Mutating a minibinder against a thioredoxin

The target was a thiol-disulfide isomerase or thioredoxin from Pseudomonadota.

Target sequence: MHSLTLTTDNRAQIAAQLAGPRWIVACLCAQWCGTCATYRATFEELAARHPDKLFVWVDIEDQADVIGELDIENFPTLLIQQDDNVAFFGTVLPDGGLAHRMVQAQQALSAEELAALSTSTPERRSWQRDSNLRTMLAS

Starting binder sequence: SPYEFPDYKFRQRKQPRSPIEFAVDMLDYSDYYAEELLKYGIRDKNEARRARNRLNQVKRLLRKYGKEEEFREQVERVERLIEEVAQ

All structures and effects on binding described here were computed by a predictive model, not measured at the bench.

The first mutant, Q12→T, was predicted to be affinity-neutral. Neither glutamine nor threonine at this position in the binder's first helix made a lasting contact with the target, so there was little to gain or lose. The starting design remained the parent sequence.

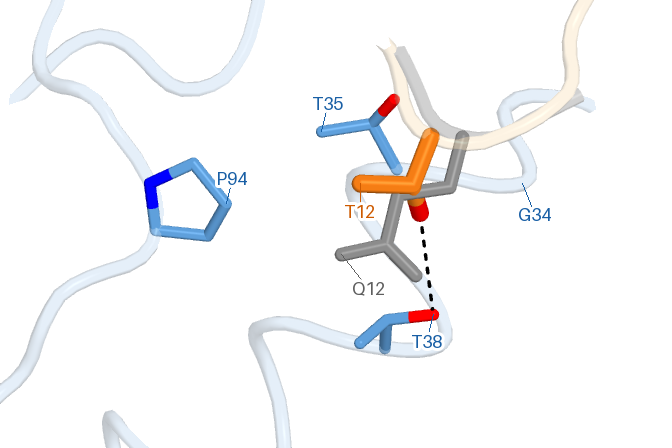
Q12→T near target G34, T35, T38 and P94, with the old side chain in gray, the new one in orange and target residues in blue. These views use one predicted model apiece and draw its polar contacts as dashes; only those that persist from model to model count as bonds in the text.

After N53→S, in the third helix, the modelled interface was less stable. The asparagine had hydrogen-bonded to the backbone of target E61 and rested against A64, and serine, probably too short, did neither. The binder also shifted, its R49 losing a hydrogen bond to the target's D62 backbone and its R50 no longer lying against E61 and D62.

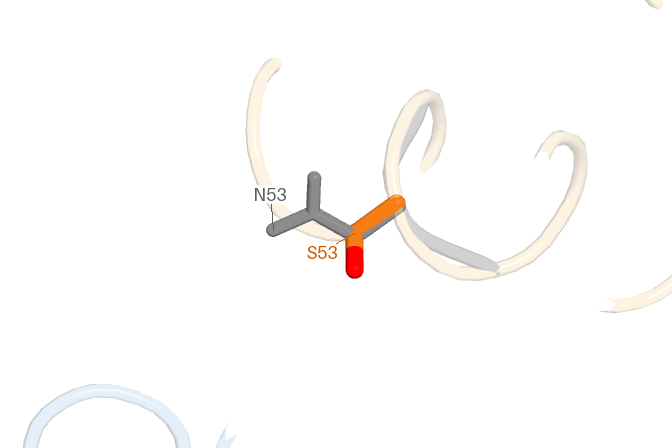
N53→S, with the old binder superimposed on the new pose.

Relative to the parent sequence, F22→Y in the second helix lowered predicted affinity. Phenylalanine lay against the target loop of E73, N74 and F75. Tyrosine kept those contacts and reached target W32, and new hydrogen bonds formed elsewhere, so the contacts alone did not explain the loss. The binder did move, perhaps to accommodate the hydroxyl.

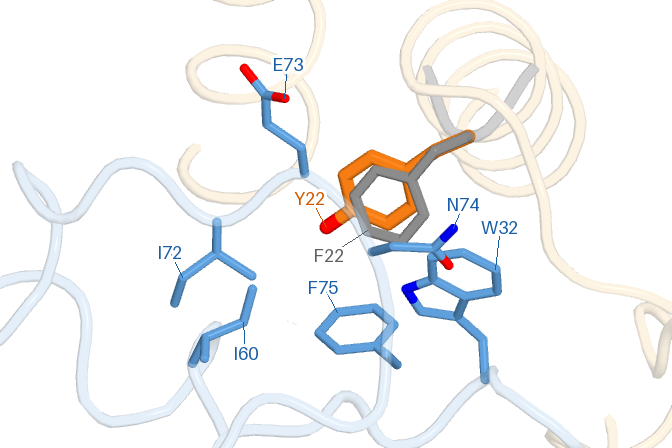
F22→Y among target W32, I60, I72, E73, N74 and F75.

F5→Y/P19→D came out as strongly affinity-reducing in the prediction, and the binder could no longer be placed reliably. Its F5, in a loop, had made no persistent contact, while P19 in the second helix had leaned on target E73. An aspartate beside that glutamate could be repelled, though neither mutation was tested alone.

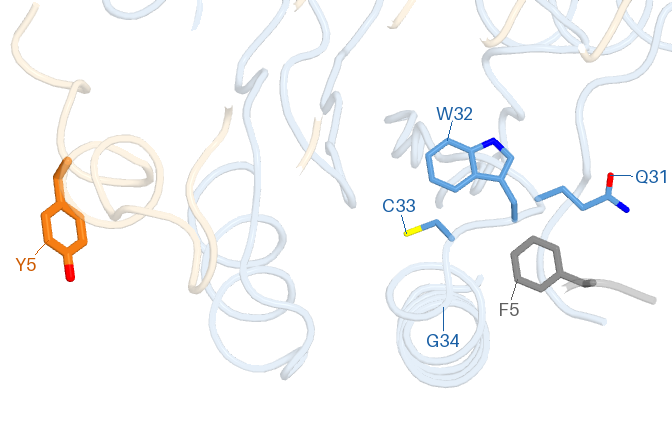
F5→Y, overlaid on the parent's pose, near target Q31, W32, C33 and G34.

With Q15→R/R60→K, the interface was predicted to be more stable, and this mutant became the parent sequence. In the third helix, R60 had simply rested on target E69, whereas lysine hydrogen-bonded to the backbone of G68 and L70. A compact ammonium group suits the exposed carbonyls of such a loop. Binder Q57 also gained a hydrogen bond to the target's I72 backbone. Position 15, in a binder loop, made no lasting contact either way, so lysine was the likelier contributor, but the pair was not separated.

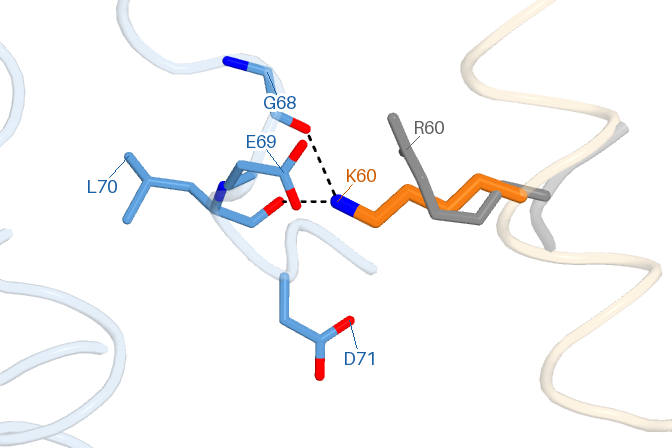
R60→K beside target G68, E69, L70 and D71.

Against this new baseline, F22→V/M26→L sharply lowered computed affinity. Leucine preserved methionine's contact with target W32, but valine only grazed W32, E73 and N74 and did not reach F75, and the binder slid to a different position. The small branched side chain probably could not cover the surface that the ring had, although leucine may have shared the blame.

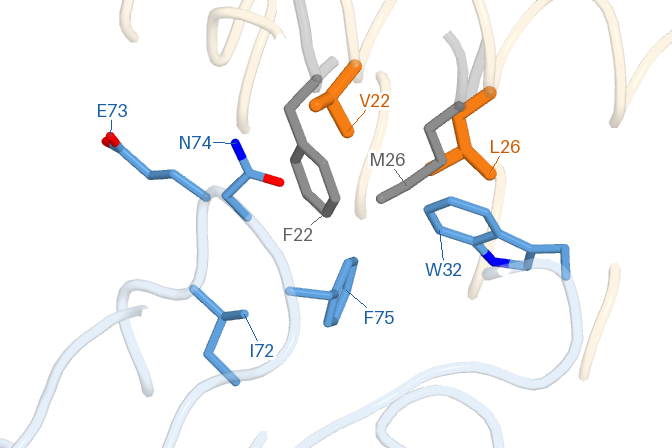
F22→V/M26→L with target W32, I72, E73, N74 and F75.

The prediction for R49→S/K60→H, both in the third helix, was a large loss of affinity. Serine gave up the arginine's hydrogen bond to the backbone of target D62. Histidine bonded to target D71 in place of the G68 and L70 backbone, and the pose changed. Loosening the helix at two well-separated points plausibly cost more than the new contacts returned.

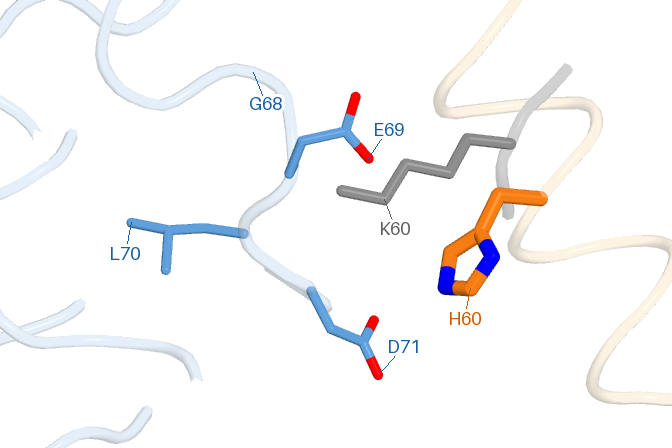
K60→H beside target G68, E69, L70 and D71.

L61→I made the modelled interface more stable and was carried forward. Locally, this third-helix residue did less than before: leucine had pressed on target E73, while isoleucine only brushed I72 and E73. The gains appeared in the binder's first helix, where the F10 backbone hydrogen-bonded to target T35 and Q12 met target P94. The different branching may have adjusted how the binder's helices sat together, an indirect effect.

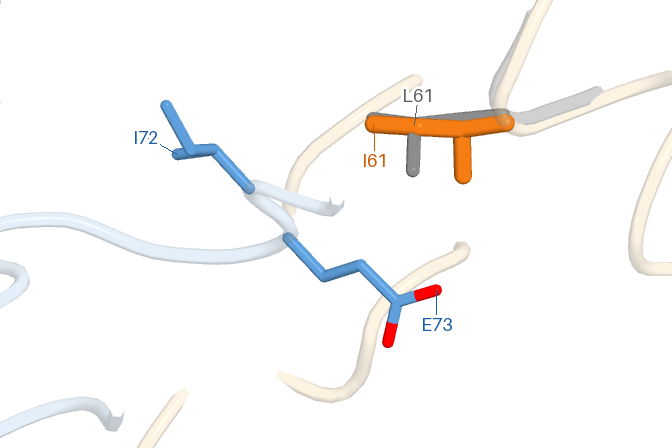
L61→I next to target I72 and E73.

Compared with the updated parent sequence, F22→V/M26→F greatly reduced predicted affinity. The new ring at 26 touched target W32 and F75, but valine at 22 held only N74. The binder shifted and lost its recently acquired contacts with target T35 and P94. An aromatic ring a turn along the helix apparently could not stand in for F22.

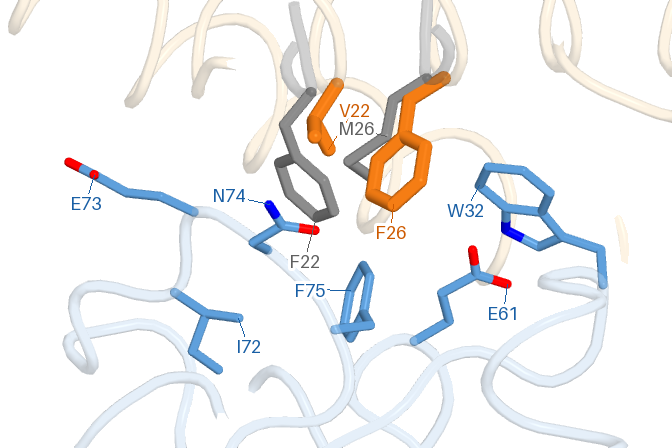
F22→V/M26→F with target W32, E61, I72, E73, N74 and F75.

Y65→K, in the third helix, was computed to be affinity-reducing. Tyrosine had both hydrogen-bonded to target E73 and lain against it, and lysine replaced this with a salt bridge. An exposed charge pair on a flexible side chain often yields little, and here it seemed to be worth less than the ring and its hydroxyl.

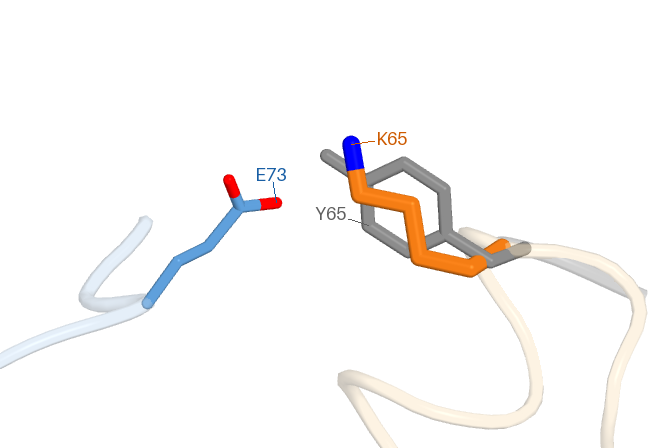
Y65→K facing target E73.

The interface after Y29→I/K64→Y was expected to be far less stable, and no dependable binding mode emerged. In the parent sequence, Y29 in the second helix had contacted target W32, and K64 in the third had formed salt bridges with target D71 and E73. Removing the positive charge between those acids was a plausible cause, though it was not isolated.

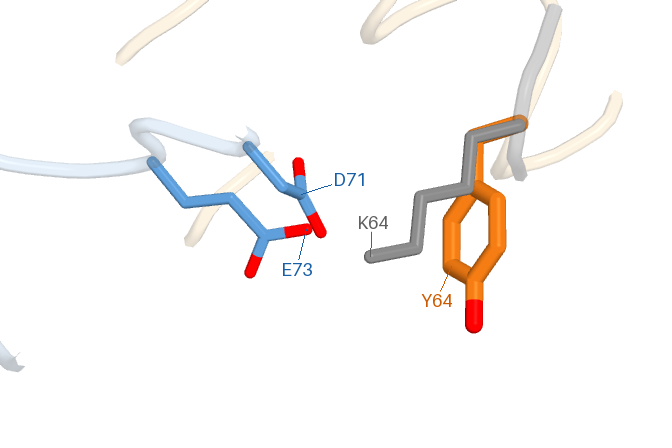
K64→Y with target D71 and E73.

Set against the parent sequence, Q12→Y/R54→M lowered predicted affinity by a wide margin. Methionine in the third helix still touched target W32 and E61 but could not reproduce the arginine's salt bridge to E61. Tyrosine lay against target T35 and P94, while the backbone hydrogen bonds from binder positions 10 and 12 to T35 disappeared, as did the bond from binder R49 to target D62. Binder R50 picked up salt bridges to target D59 and E61, evidently without making up the difference.

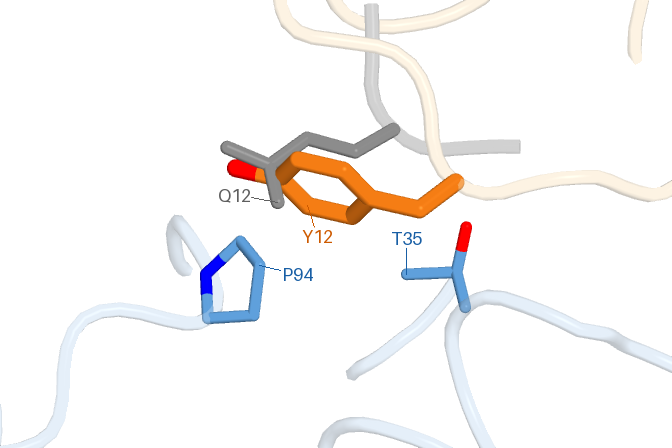
Q12→Y beside target T35 and P94.

I61→S was predicted to be strongly affinity-reducing. Serine only skimmed target I72, but isoleucine had made little direct contact either. Farther away, binder F10 lost its main-chain pairing with target T35, and Q12 came off target P94. Taken with the leucine result, this suggested that position 61 needed a hydrophobic side chain of a particular shape to support the binder's own packing.

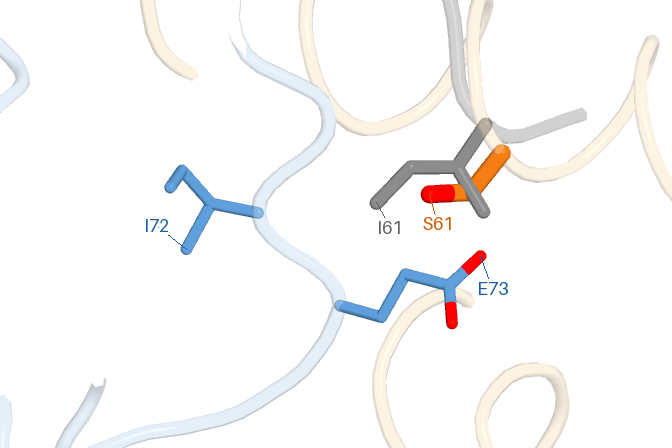
I61→S next to target I72 and E73.

After Q12→P, the modelled interface was about as stable as before, and the parent sequence was retained. Proline gave up the backbone hydrogen bond to target T35 and the contact with P94, only brushing T35 and T38. Binder P16 meanwhile settled against target L93. Either that compensated, or the glutamine's contacts had been worth little.

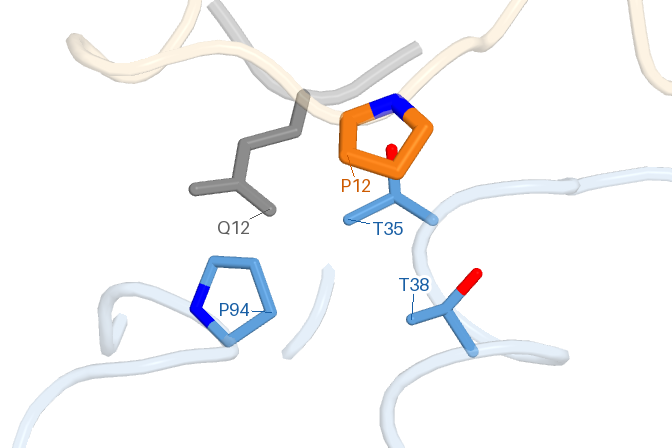
Q12→P near target T35, T38 and P94.

With the parent sequence as the baseline, F22→V/R54→K cut computed affinity severely and left the binder's placement uncertain. The mutations removed the ring that had covered target E73, N74 and F75 and shortened the basic residue that had engaged W32 and E61. Every mutant carrying V22 had now fared badly, always alongside another mutation, so whether lysine could serve at 54 remained open.

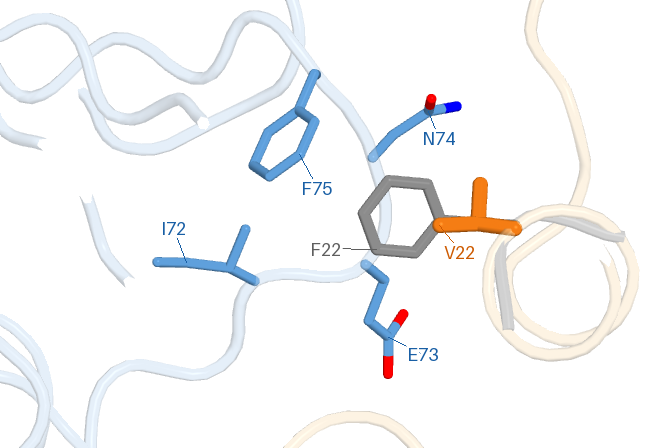
F22→V, overlaid on the parent's pose, with target I72, E73, N74 and F75.

D25→L/Y29→V was predicted to be affinity-enhancing and became the parent sequence. Aspartate had made no stable contact from the second helix, whereas leucine reached target W32, and valine kept the contact that tyrosine had made with the same indole. A more hydrophobic surround for the tryptophan was a reasonable explanation, though the credit belonged to the pair. Elsewhere, binder F10 let go of target W32 and T35. New hydrogen bonds joined binder R15 to the target's F75 backbone, the binder's P16 backbone to target N74, and binder Q57 to the target's G68 backbone.

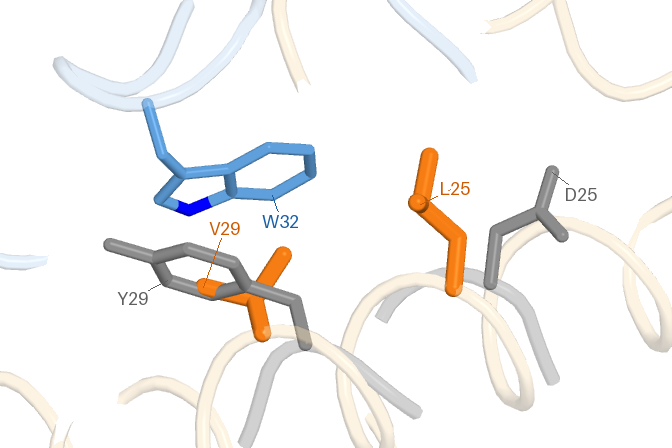
D25→L/Y29→V around target W32.

P2→L/Y65→R left the computed interface less stable. Position 2, in the binder's N-terminal loop, had no lasting contact before or after. Arginine at 65 exchanged the tyrosine's hydrogen bond and packing with target E73 for a salt bridge, and new contacts from binder Y3 to target Q31 and W32 did not rescue the mutant. The resemblance to Y65→K pointed to the loss of tyrosine.

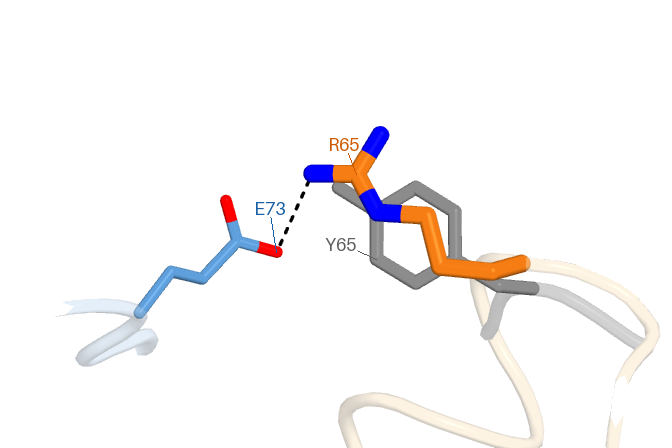
Y65→R facing target E73.

Relative to the parent sequence, K60→N/K64→H lowered predicted affinity steeply, with no well-defined complex to inspect. K60 had been hydrogen-bonding to the backbone of target G68, E69 and L70, and K64 had paired with target D71 and E73. Shorter, largely neutral side chains probably lacked both the reach and the charge for this acidic loop.

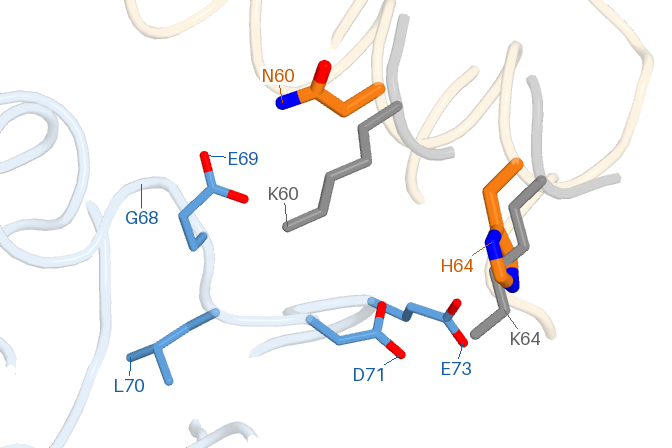
K60→N/K64→H, overlaid on the parent's pose, along target G68, E69, L70, D71 and E73.

R11→Q/R15→S was affinity-neutral in the prediction and was not kept. Glutamine in the first helix lay against target G34 as arginine had. Serine at 15 lost the contact with target N74 and the hydrogen bond to the F75 backbone but bonded to T35 instead, apparently a roughly even trade.

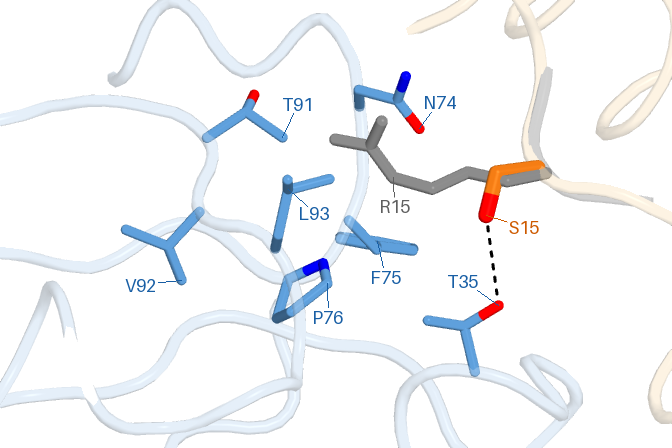
R15→S with target T35, N74, F75, P76, T91, V92 and L93.

The best design overall therefore carried Q15→R/D25→L/Y29→V/R60→K/L61→I. It was predicted to bind far better than the starting design, and its interface was modelled with confidence.

Final binder sequence: SPYEFPDYKFRQRKRPRSPIEFAVLMLDVSDYYAEELLKYGIRDKNEARRARNRLNQVKKILRKYGKEEEFREQVERVERLIEEVAQ

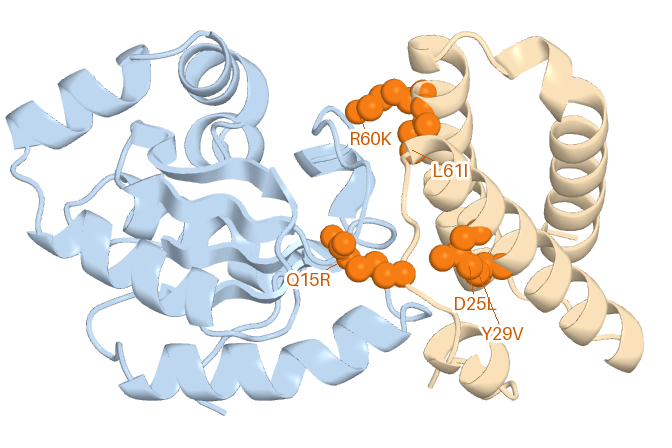
The whole final complex, with the target in pale blue, the binder in pale orange and side chains that differ from the start as orange spheres.

For this target, the predictions favored a binder with a hydrophobic second helix and a largely basic third helix. On the second, L25, M26, V29 and Y33 gathered around target W32, P19 rested on target E73, and phenylalanine at 22 covered target E73, N74 and F75. On the third, R49, R50 and R54 formed salt bridges with target E61 or D62, and K64 with target D71 and E73. The amides of binder N53 and Q57 and the lysine at 60 hydrogen-bonded to the target's backbone. Tyrosine was preferred at binder position 65 and isoleucine at 61, while 11, 12 and 15 tolerated some change.

The predictions argued against adding a hydroxyl to binder F22, shrinking 53 or 61 to serine, or trading Y65 for a positive charge, even with a target glutamate beside it. On the less direct evidence of double mutants, they also disfavored valine at 22, an acid at 19, and stripping the basic side chains from 49, 54, 60 or 64.